A binder for this site had to cover a small nonpolar patch while accommodating the carboxylates around it, which are costly to bury without a partner. The mostly helical site belonged to a DUF4351 domain-containing protein from Poribacteria bacterium, and the binder was a nanobody. Every structure here was predicted and every outcome inferred from those predictions, with nothing measured.

Target sequence: MQESPFYEIIMQRGIERGIEQGALQNCIKNILSILTERFPLSDTEPVAEILEPIQDLDRLSELHRKAVQTSSIDSFLQEVETQEK

Starting nanobody: QVQLVESGGGLVQAGGSLRLSCAASGSVDHIRRSGWYRQAPGKQRELVAAIYANGRLLYADSVKGRFTLSRDNAKNTVYLQMNSLKPEDTAVYYCNVYMNTNYWGQGTQVTVSS

The predicted pose of the binder on its target:
């Protein structure tokens, strides 16, 4: 079956979007994993809720680094709040 | 798409109380977090209080024990009860609602005279 120029463009954009979504989801999972490991008795659900709609990988990468350094779930949430504009 | 209406600000003497309200209307869907920020002249906007979808509360250290955030999910409204007000609490208070992105109110002035 012969592909049209529009079909090729649509397929390529779908592949690129899938890779982007995969990277975003993986970064979110890593942030939650770090926080769960560091604070196993704390509720991380508010963090998951806040991170889910973020589409900026650079932003998530910075939050990933902050998750390593933060002193508590509340301190982490405050850092996310400070960066929200 | 989403409109936030703040009310309840004004002028009050130190030691007094105010209650702020913020009602969300329009295309409101799954509020992940809501609450209040404030900005004093010449300062950066700072978090005052937030409530997350599961009910977790977060307060700035400067207001703990004096301010209480609550919400009425049926009305898509959050309330900030501000007690024992100090001149340092003088600021424009902004309602904030986070869904897929942040929505902000226009701000309400709170002025605490000494």
């Amino acid at each position: 079956m012969q592909e049209s120029p529009f079909y090729e463009i649509i397929m390529q954009r779908g592949i690129e979007r899938g890779i982007e979504q995969g990277a975003l989801q993986n970064c979110i999972k890593n942030i939650l994993s770090i926080l769960t490991e560091r604070f196993p008795l704390s509720d991380t659900e508010p963090v998951a809720e806040i991170l889910e709609p973020i589409q900026d990988l650079d932003r998530l990468s910075e939050l990933h680094r902050k998750a390593v350094q933060t002193s508590s779930i509340d301190s982490f949430l405050q850092e996310v709040e400070t960066q929200e504009k | 798409q989403v409109q936030l209406v703040e009310s309840g600000g004004g002028l009050v003497q130190a030691g007094g109380s105010l209650r702020l309200s913020c009602a969300a209307s329009g295309s409101v869907d799954h509020i992940r977090r809501s609450g209040w920020y404030r900005q004093a002249p010449g300062k950066q906007r700072e978090l005052v209080a937030a409530i997350y979808a599961n009910g977790r509360l977060l307060y700035a250290d400067s207001v703990k024990g004096r301010f209480t955030l609550s919400r009425d999910n049926a009305k898509n409204t959050v309330y900030l009860q501000m007690n024992s007000l100090k001149p340092e609490d003088t600021a424009v208070y902004y309602c904030n609602v986070y869904m897929n992105t942040n929505y902000w109110g226009q701000g309400t002035q709170v002025t605490v005279s000494s």

Numbering ran sequentially along each chain, not by an antibody scheme. At the start, binder Tyr52 lay against target Pro46, Ile50 and Leu77, and binder Tyr98 against target Ile50 and Pro53. The binder's Arg32, Arg33 and Arg56 formed salt bridges with surrounding acids. All changes were made in the binder, and each variant was compared with the baseline, the best design so far.

The first variant, p.His30Gly with p.Ala53Arg, was predicted to stabilize the complex and became the baseline. Binder His30 gave up its hydrogen bond to target Glu49, while Arg53 in CDR2 formed a salt bridge with that acid, which alanine had not reached. A charged partner plausibly suited the carboxylate better, though neither change was tested alone.

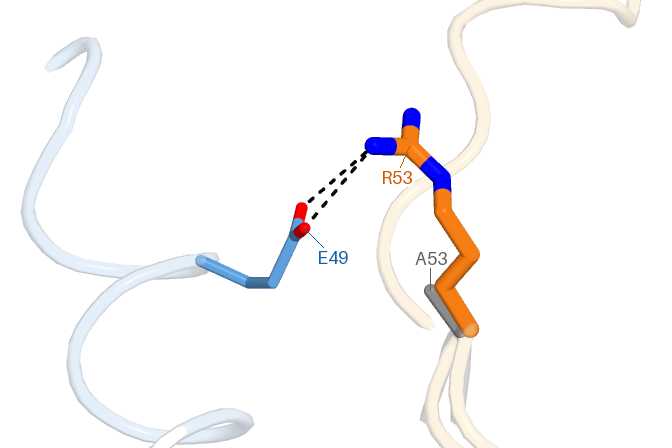
The p.Ala53Arg change beside target Glu49, with the old side chain gray, the new one orange and the target blue. Only one of the repeated predictions is pictured each time, with dashes for its possible hydrogen bonds; some don't hold up in repeat predictions, and the text doesn't count them.

Combining p.Arg33Val with p.Tyr52Leu made binding far less likely, by the model, and no reliable pose emerged. Binder Arg33 had only grazed target Ile50, whereas Tyr52 had covered the nonpolar patch, making the lost ring the stronger suspect.

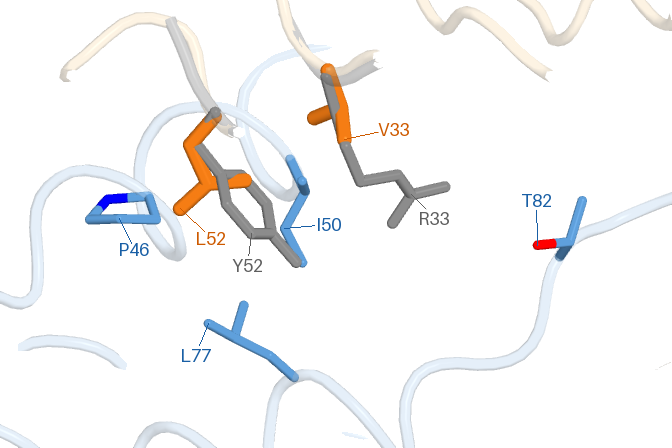
The p.Tyr52Leu and p.Arg33Val changes on the baseline pose, with target Pro46, Ile50 and Leu77.

A variant carrying p.Tyr52Lys and p.Tyr98Arg scored far below the baseline and could not be placed confidently. Both tyrosines had rested on hydrophobic target residues, including Ile50. Positive charge probably suited that patch poorly, however acidic its surroundings.

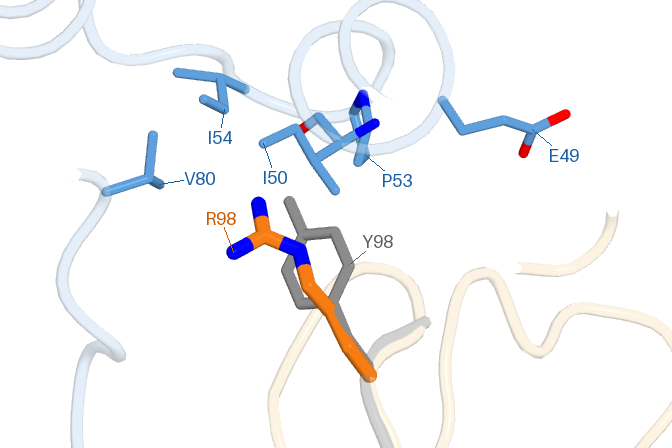
The p.Tyr98Arg change on the baseline pose, with target Glu49, Ile50 and Pro53.

Together, p.Val28Ile and p.Arg53Ala were predicted to destabilize the complex. Binder position 28 made no lasting contact with either side chain, while alanine at 53 lost the salt bridge to target Glu49. This supported a contribution from the arginine to the earlier gain.

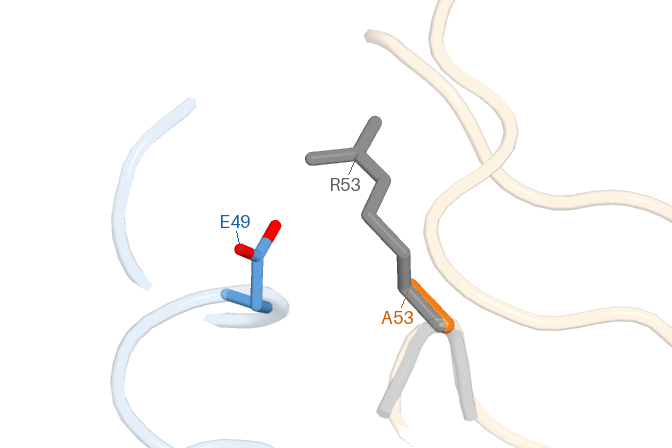
The p.Arg53Ala change beside target Glu49.

With p.Asn54Gly and p.Tyr98Asn, the design scored far below the baseline. Glycine lost a hydrogen bond to target Asp43 and contact with Pro46. Binder Asn98 still touched target Ile50, but neither bonded to its backbone nor reached Pro53. Binder Arg32 and Tyr52 also lost contacts, suggesting a wider loosening.

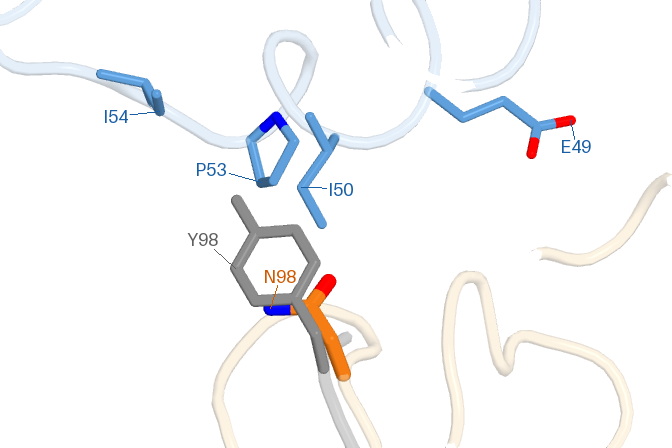
The p.Tyr98Asn change near target Ile50 and Pro53.

The pairing of p.Leu58His and p.Tyr98Val was far less likely to bind, by the model, and its pose was uncertain. Binder Leu58 had nestled against target Asp74, Leu77 and Gln78. Histidine may have been too polar there, or valine too short to replace the tyrosine in CDR3.

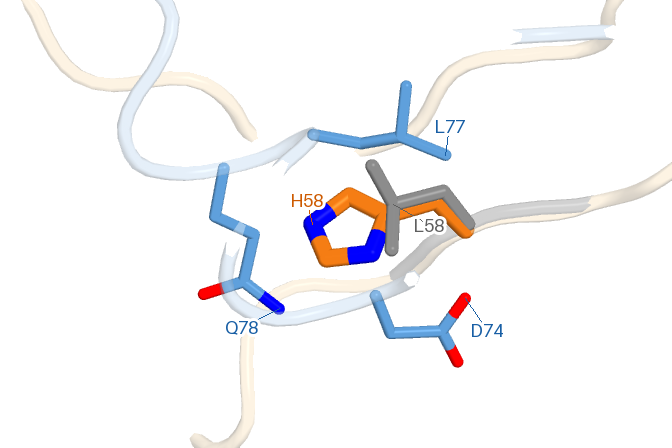
The p.Leu58His change on the baseline pose, with target Asp74, Leu77 and Gln78.

Introducing p.Tyr98Phe with p.Asn100Tyr was predicted to destabilize the complex greatly. Phenylalanine lacked the hydroxyl for bonding to the backbone of target Ile50, and tyrosine added bulk where binder Asn100 had just brushed target Pro53. Without a dependable pose, the two effects could not be separated.

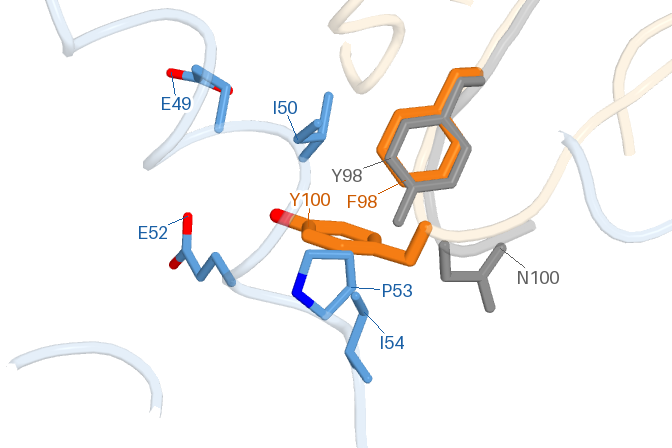
The p.Tyr98Phe and p.Asn100Tyr changes on the baseline pose, with target Ile50, Glu52 and Pro53.

Next, p.Arg33Glu and p.Arg56Gly scored far below the baseline, with no settled placement. Binder Arg56 had paired with target Asp74, bonded to the backbone of Asp43 and leaned on Pro46 and Ile73. Removing it while adding an acid probably cost both packing and charge complementarity.

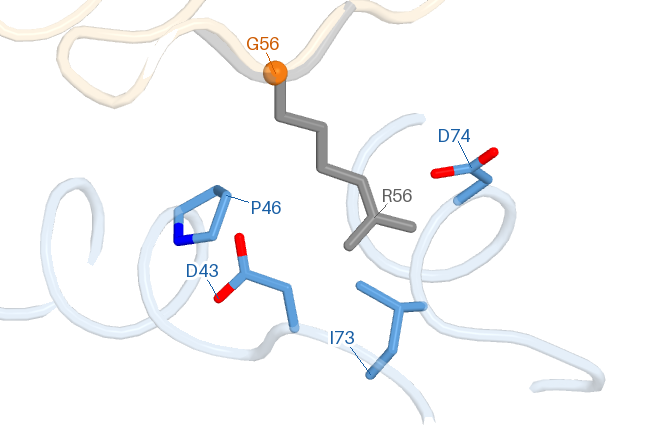
The p.Arg56Gly change on the baseline pose, with target Asp43, Pro46, Ile73 and Asp74.

For p.Arg32Asn with p.Arg56Phe, the model found binding far less likely and offered no trustworthy pose. Binder Arg32 in CDR1 had formed salt bridges with target Glu49 and Glu52. Neutral asparagine could not reproduce those, and phenylalanine had no polar group for target Asp74, so either loss could have mattered.

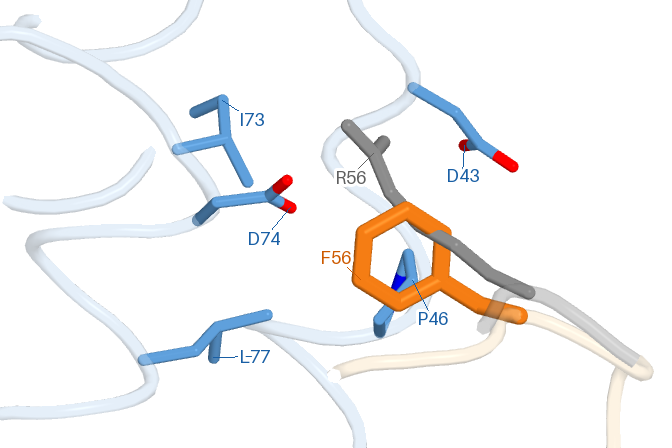
The p.Arg56Phe change near target Asp43, Pro46 and Asp74.

The variant with p.Arg53Ser and p.Arg56Tyr scored about level with the baseline and was not kept. Binder Ser53 held target Glu49 through a hydrogen bond instead of a salt bridge. Binder Tyr56 hydrogen-bonded to target Asp74 and lay against Asp43, Pro46 and Leu77. Both former salt-bridge partners thus stayed engaged, perhaps explaining the tolerance.

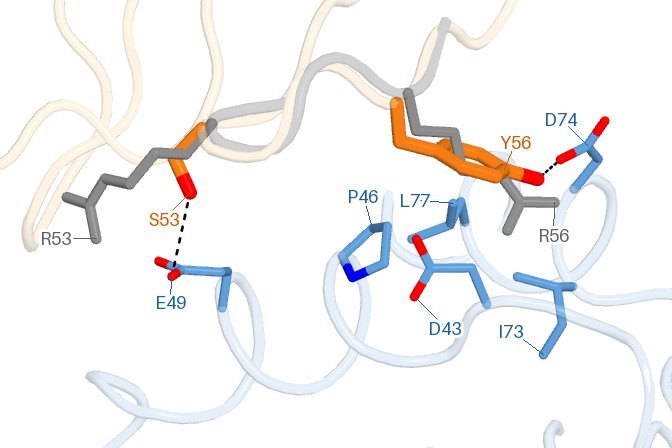
The p.Arg56Tyr and p.Arg53Ser changes with target Pro46, Glu49, Asp74 and Leu77.

A large predicted destabilization followed from p.Arg56Asn with p.Tyr59Arg, leaving the pose unresolved. Asparagine was probably too short to span target Asp43 and Asp74. Binder Tyr59 had bonded to target Gln78 through its own backbone, so that contact said little about the side-chain replacement.

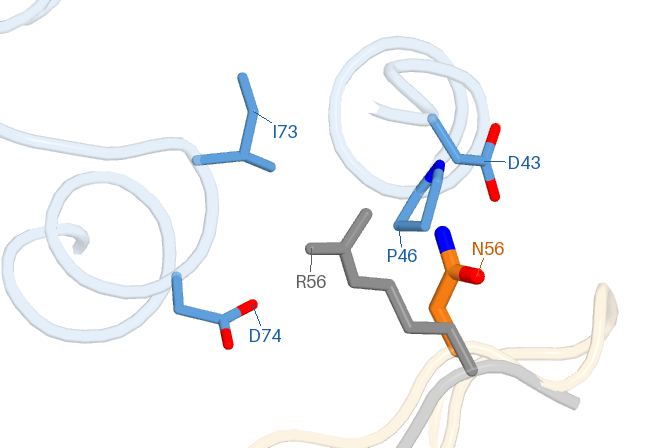
The p.Arg56Asn change on the baseline pose, with target Asp43, Pro46 and Asp74.

Pairing p.Arg56Tyr with p.Met99Leu scored above the baseline, and both changes were carried forward. Binder Tyr56 again bonded to target Asp74 and covered Asp43, Pro46 and Leu77, this time with binder Arg53 retained. Position 99 only skimmed target Pro53 before and after. The ring's packing offered a plausible explanation, but a contribution from leucine could not be excluded.

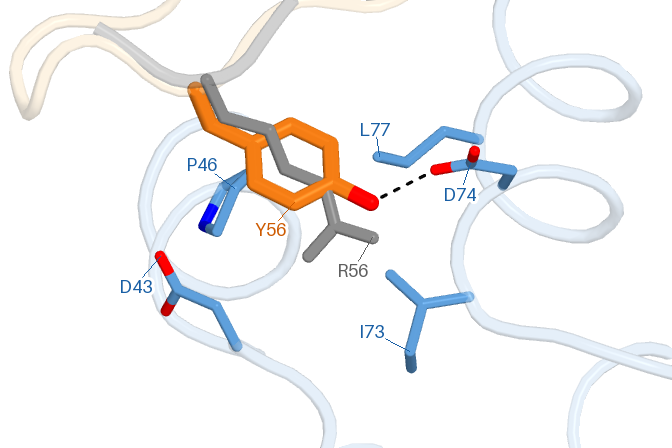
The p.Arg56Tyr change among target Asp43, Pro46, Asp74 and Leu77.

Making p.Tyr98Phe and p.Leu99Met left predicted stability essentially unchanged, and the baseline stood. Binder Phe98 kept contact with target Ile50 and Pro53 without the backbone hydrogen bond, and binder Asn100 settled against that proline. The hydroxyl therefore looked dispensable, casting suspicion on p.Asn100Tyr in the earlier pairing, although the baseline had since changed.

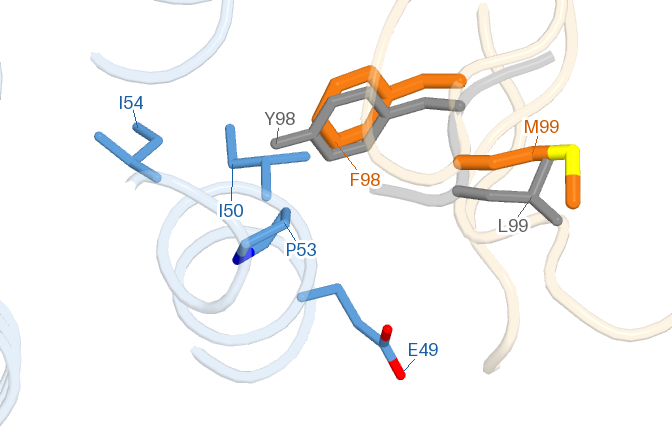
The p.Tyr98Phe and p.Leu99Met changes near target Ile50 and Pro53.

The combination of p.Asn54Gln and p.Tyr98Gly scored far below the baseline. Binder Gln54 still touched target Glu45 but lost the hydrogen bond to Asp43, and glycine gave up target Ile50 and Pro53. Binder Arg32 again lost its salt bridge to target Glu49, hinting that neighboring contacts depended on these positions.

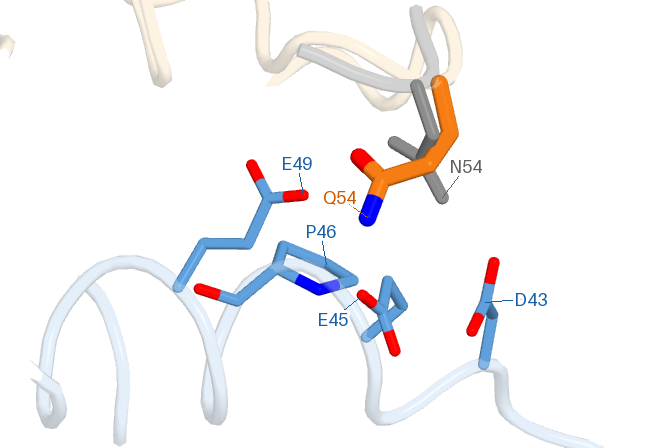
The p.Asn54Gln change near target Asp43, Glu45 and Pro46.

With p.Tyr52Asn and p.Tyr98Asp, binding became far less likely, by the model, and no clear pose was found. Small polar groups replaced both rings over target Ile50, and the aspartate may also have been repelled by nearby acids.

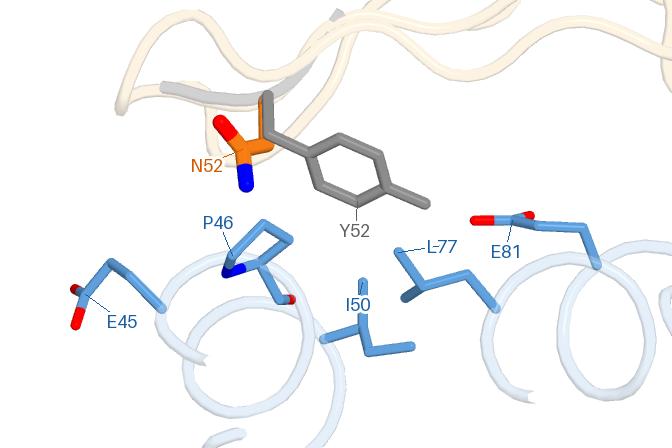
The p.Tyr52Asn change on the baseline pose, with target Pro46, Ile50, Leu77 and Glu81.

The changes p.Asp29Phe and p.Tyr98Leu were predicted to stabilize the complex, and both entered the baseline. Binder Leu98 covered target Ile50 and Pro53 without a hydrogen bond. Binder Tyr37 gained a bond to the backbone of target Glu81 and binder Trp104 met target Lys85, while binder Arg32 lost packing against target Glu52. Position 29 made no stable contact either way, though removing its negative charge might have helped.

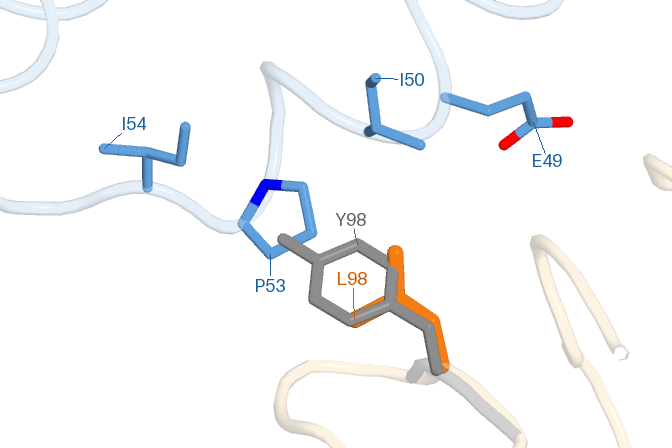
The p.Tyr98Leu change beside target Ile50 and Pro53.

A variant bearing p.Tyr52Phe and p.Tyr56Phe scored far below the baseline and lacked a credible pose. Only two hydroxyls were removed, but binder Tyr52 had hydrogen-bonded to target Glu81, and binder Tyr56 to target Asp74. At least one hydroxyl appeared important, perhaps because a bare ring left a covered carboxylate unsatisfied.

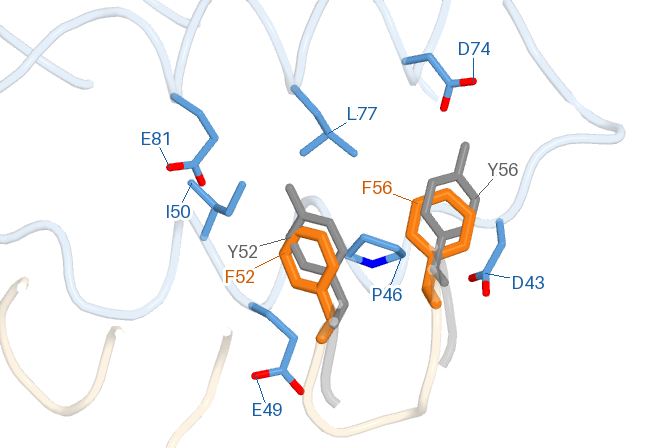
The p.Tyr52Phe and p.Tyr56Phe changes with target Pro46, Asp74, Leu77 and Glu81.

Combining p.Tyr52Ser and p.Leu99Asn was predicted to destabilize the complex severely, with no firm placement. Serine retained a hydroxyl but probably could neither cover the nonpolar patch nor reach target Glu81. Binder Leu99 had made only marginal contact, so it was the weaker suspect.

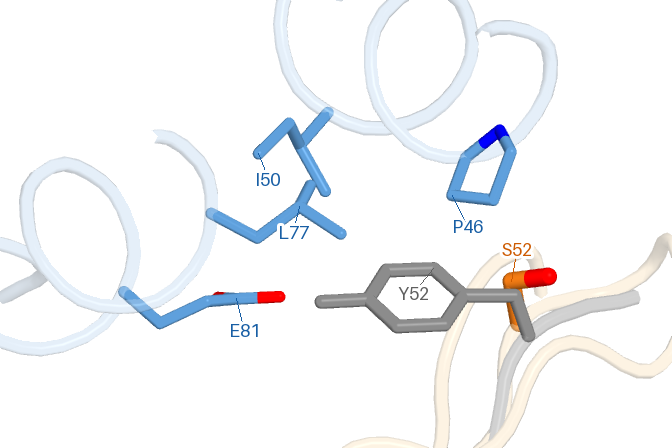
The p.Tyr52Ser change on the baseline pose, with target Pro46, Ile50, Leu77 and Glu81.

The pair p.Tyr52Ala and p.Tyr56His was far less likely to bind, by the model, which could not position it reliably. Both tyrosines had shared target Pro46 and Leu77, and the smaller replacements presumably left that surface poorly covered.

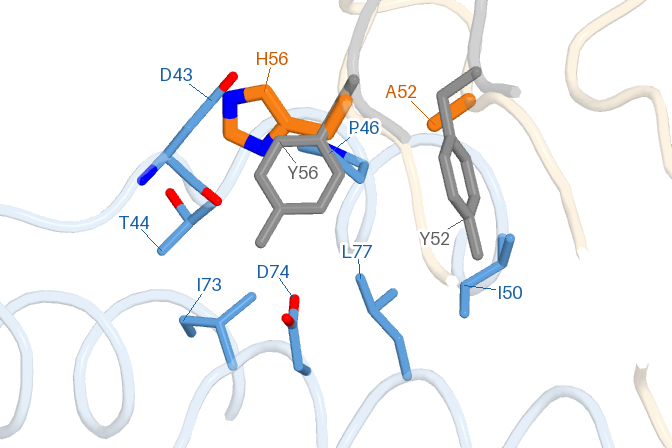
The p.Tyr52Ala and p.Tyr56His changes on the baseline pose, with target Pro46, Ile50, Asp74 and Leu77.

The best design carried p.Asp29Phe, p.His30Gly, p.Ala53Arg, p.Arg56Tyr, p.Tyr98Leu and p.Met99Leu. It scored far above the start, with a confidently predicted interface.

Final nanobody: QVQLVESGGGLVQAGGSLRLSCAASGSVFGIRRSGWYRQAPGKQRELVAAIYRNGYLLYADSVKGRFTLSRDNAKNTVYLQMNSLKPEDTAVYYCNVLLNTNYWGQGTQVTVSS

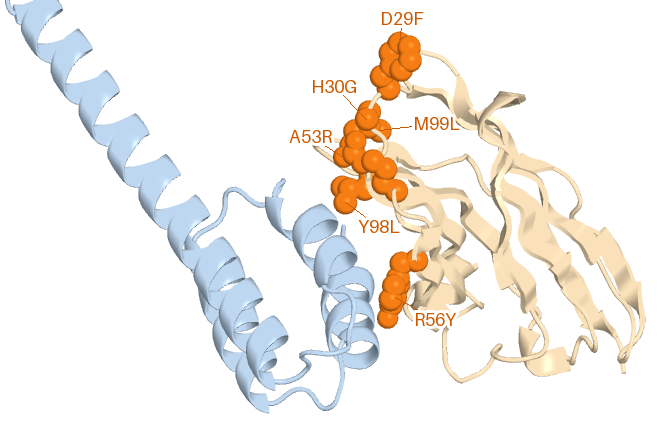
The final complex, with the target pale blue, the binder pale orange and side chains differing from the start as orange spheres.

The predictions favored a binder that covered the nonpolar patch and supplied partners to the acids around it. In CDR2, that meant Tyr52 and Tyr56, with rings on target Pro46 and Leu77 and hydroxyls toward Glu81 and Asp74. Arginine also served at binder position 56. Position 98 favored a sizable hydrophobic side chain over target Ile50 and Pro53, with leucine, phenylalanine and tyrosine each accommodated. At the rim, the best design used binder Arg32, Arg33 and Arg53 for salt bridges, Asn54 for a hydrogen bond and Leu58 for packing.

The predictions disfavored variants that replaced binder Tyr52, put small or charged residues at 98, or placed glycine, asparagine, histidine or phenylalanine at 56. Because changes always came in pairs, these single-position preferences remained inferences. Overall, they favored positive charge facing the target's carboxylates and kept off the hydrophobic surface between them.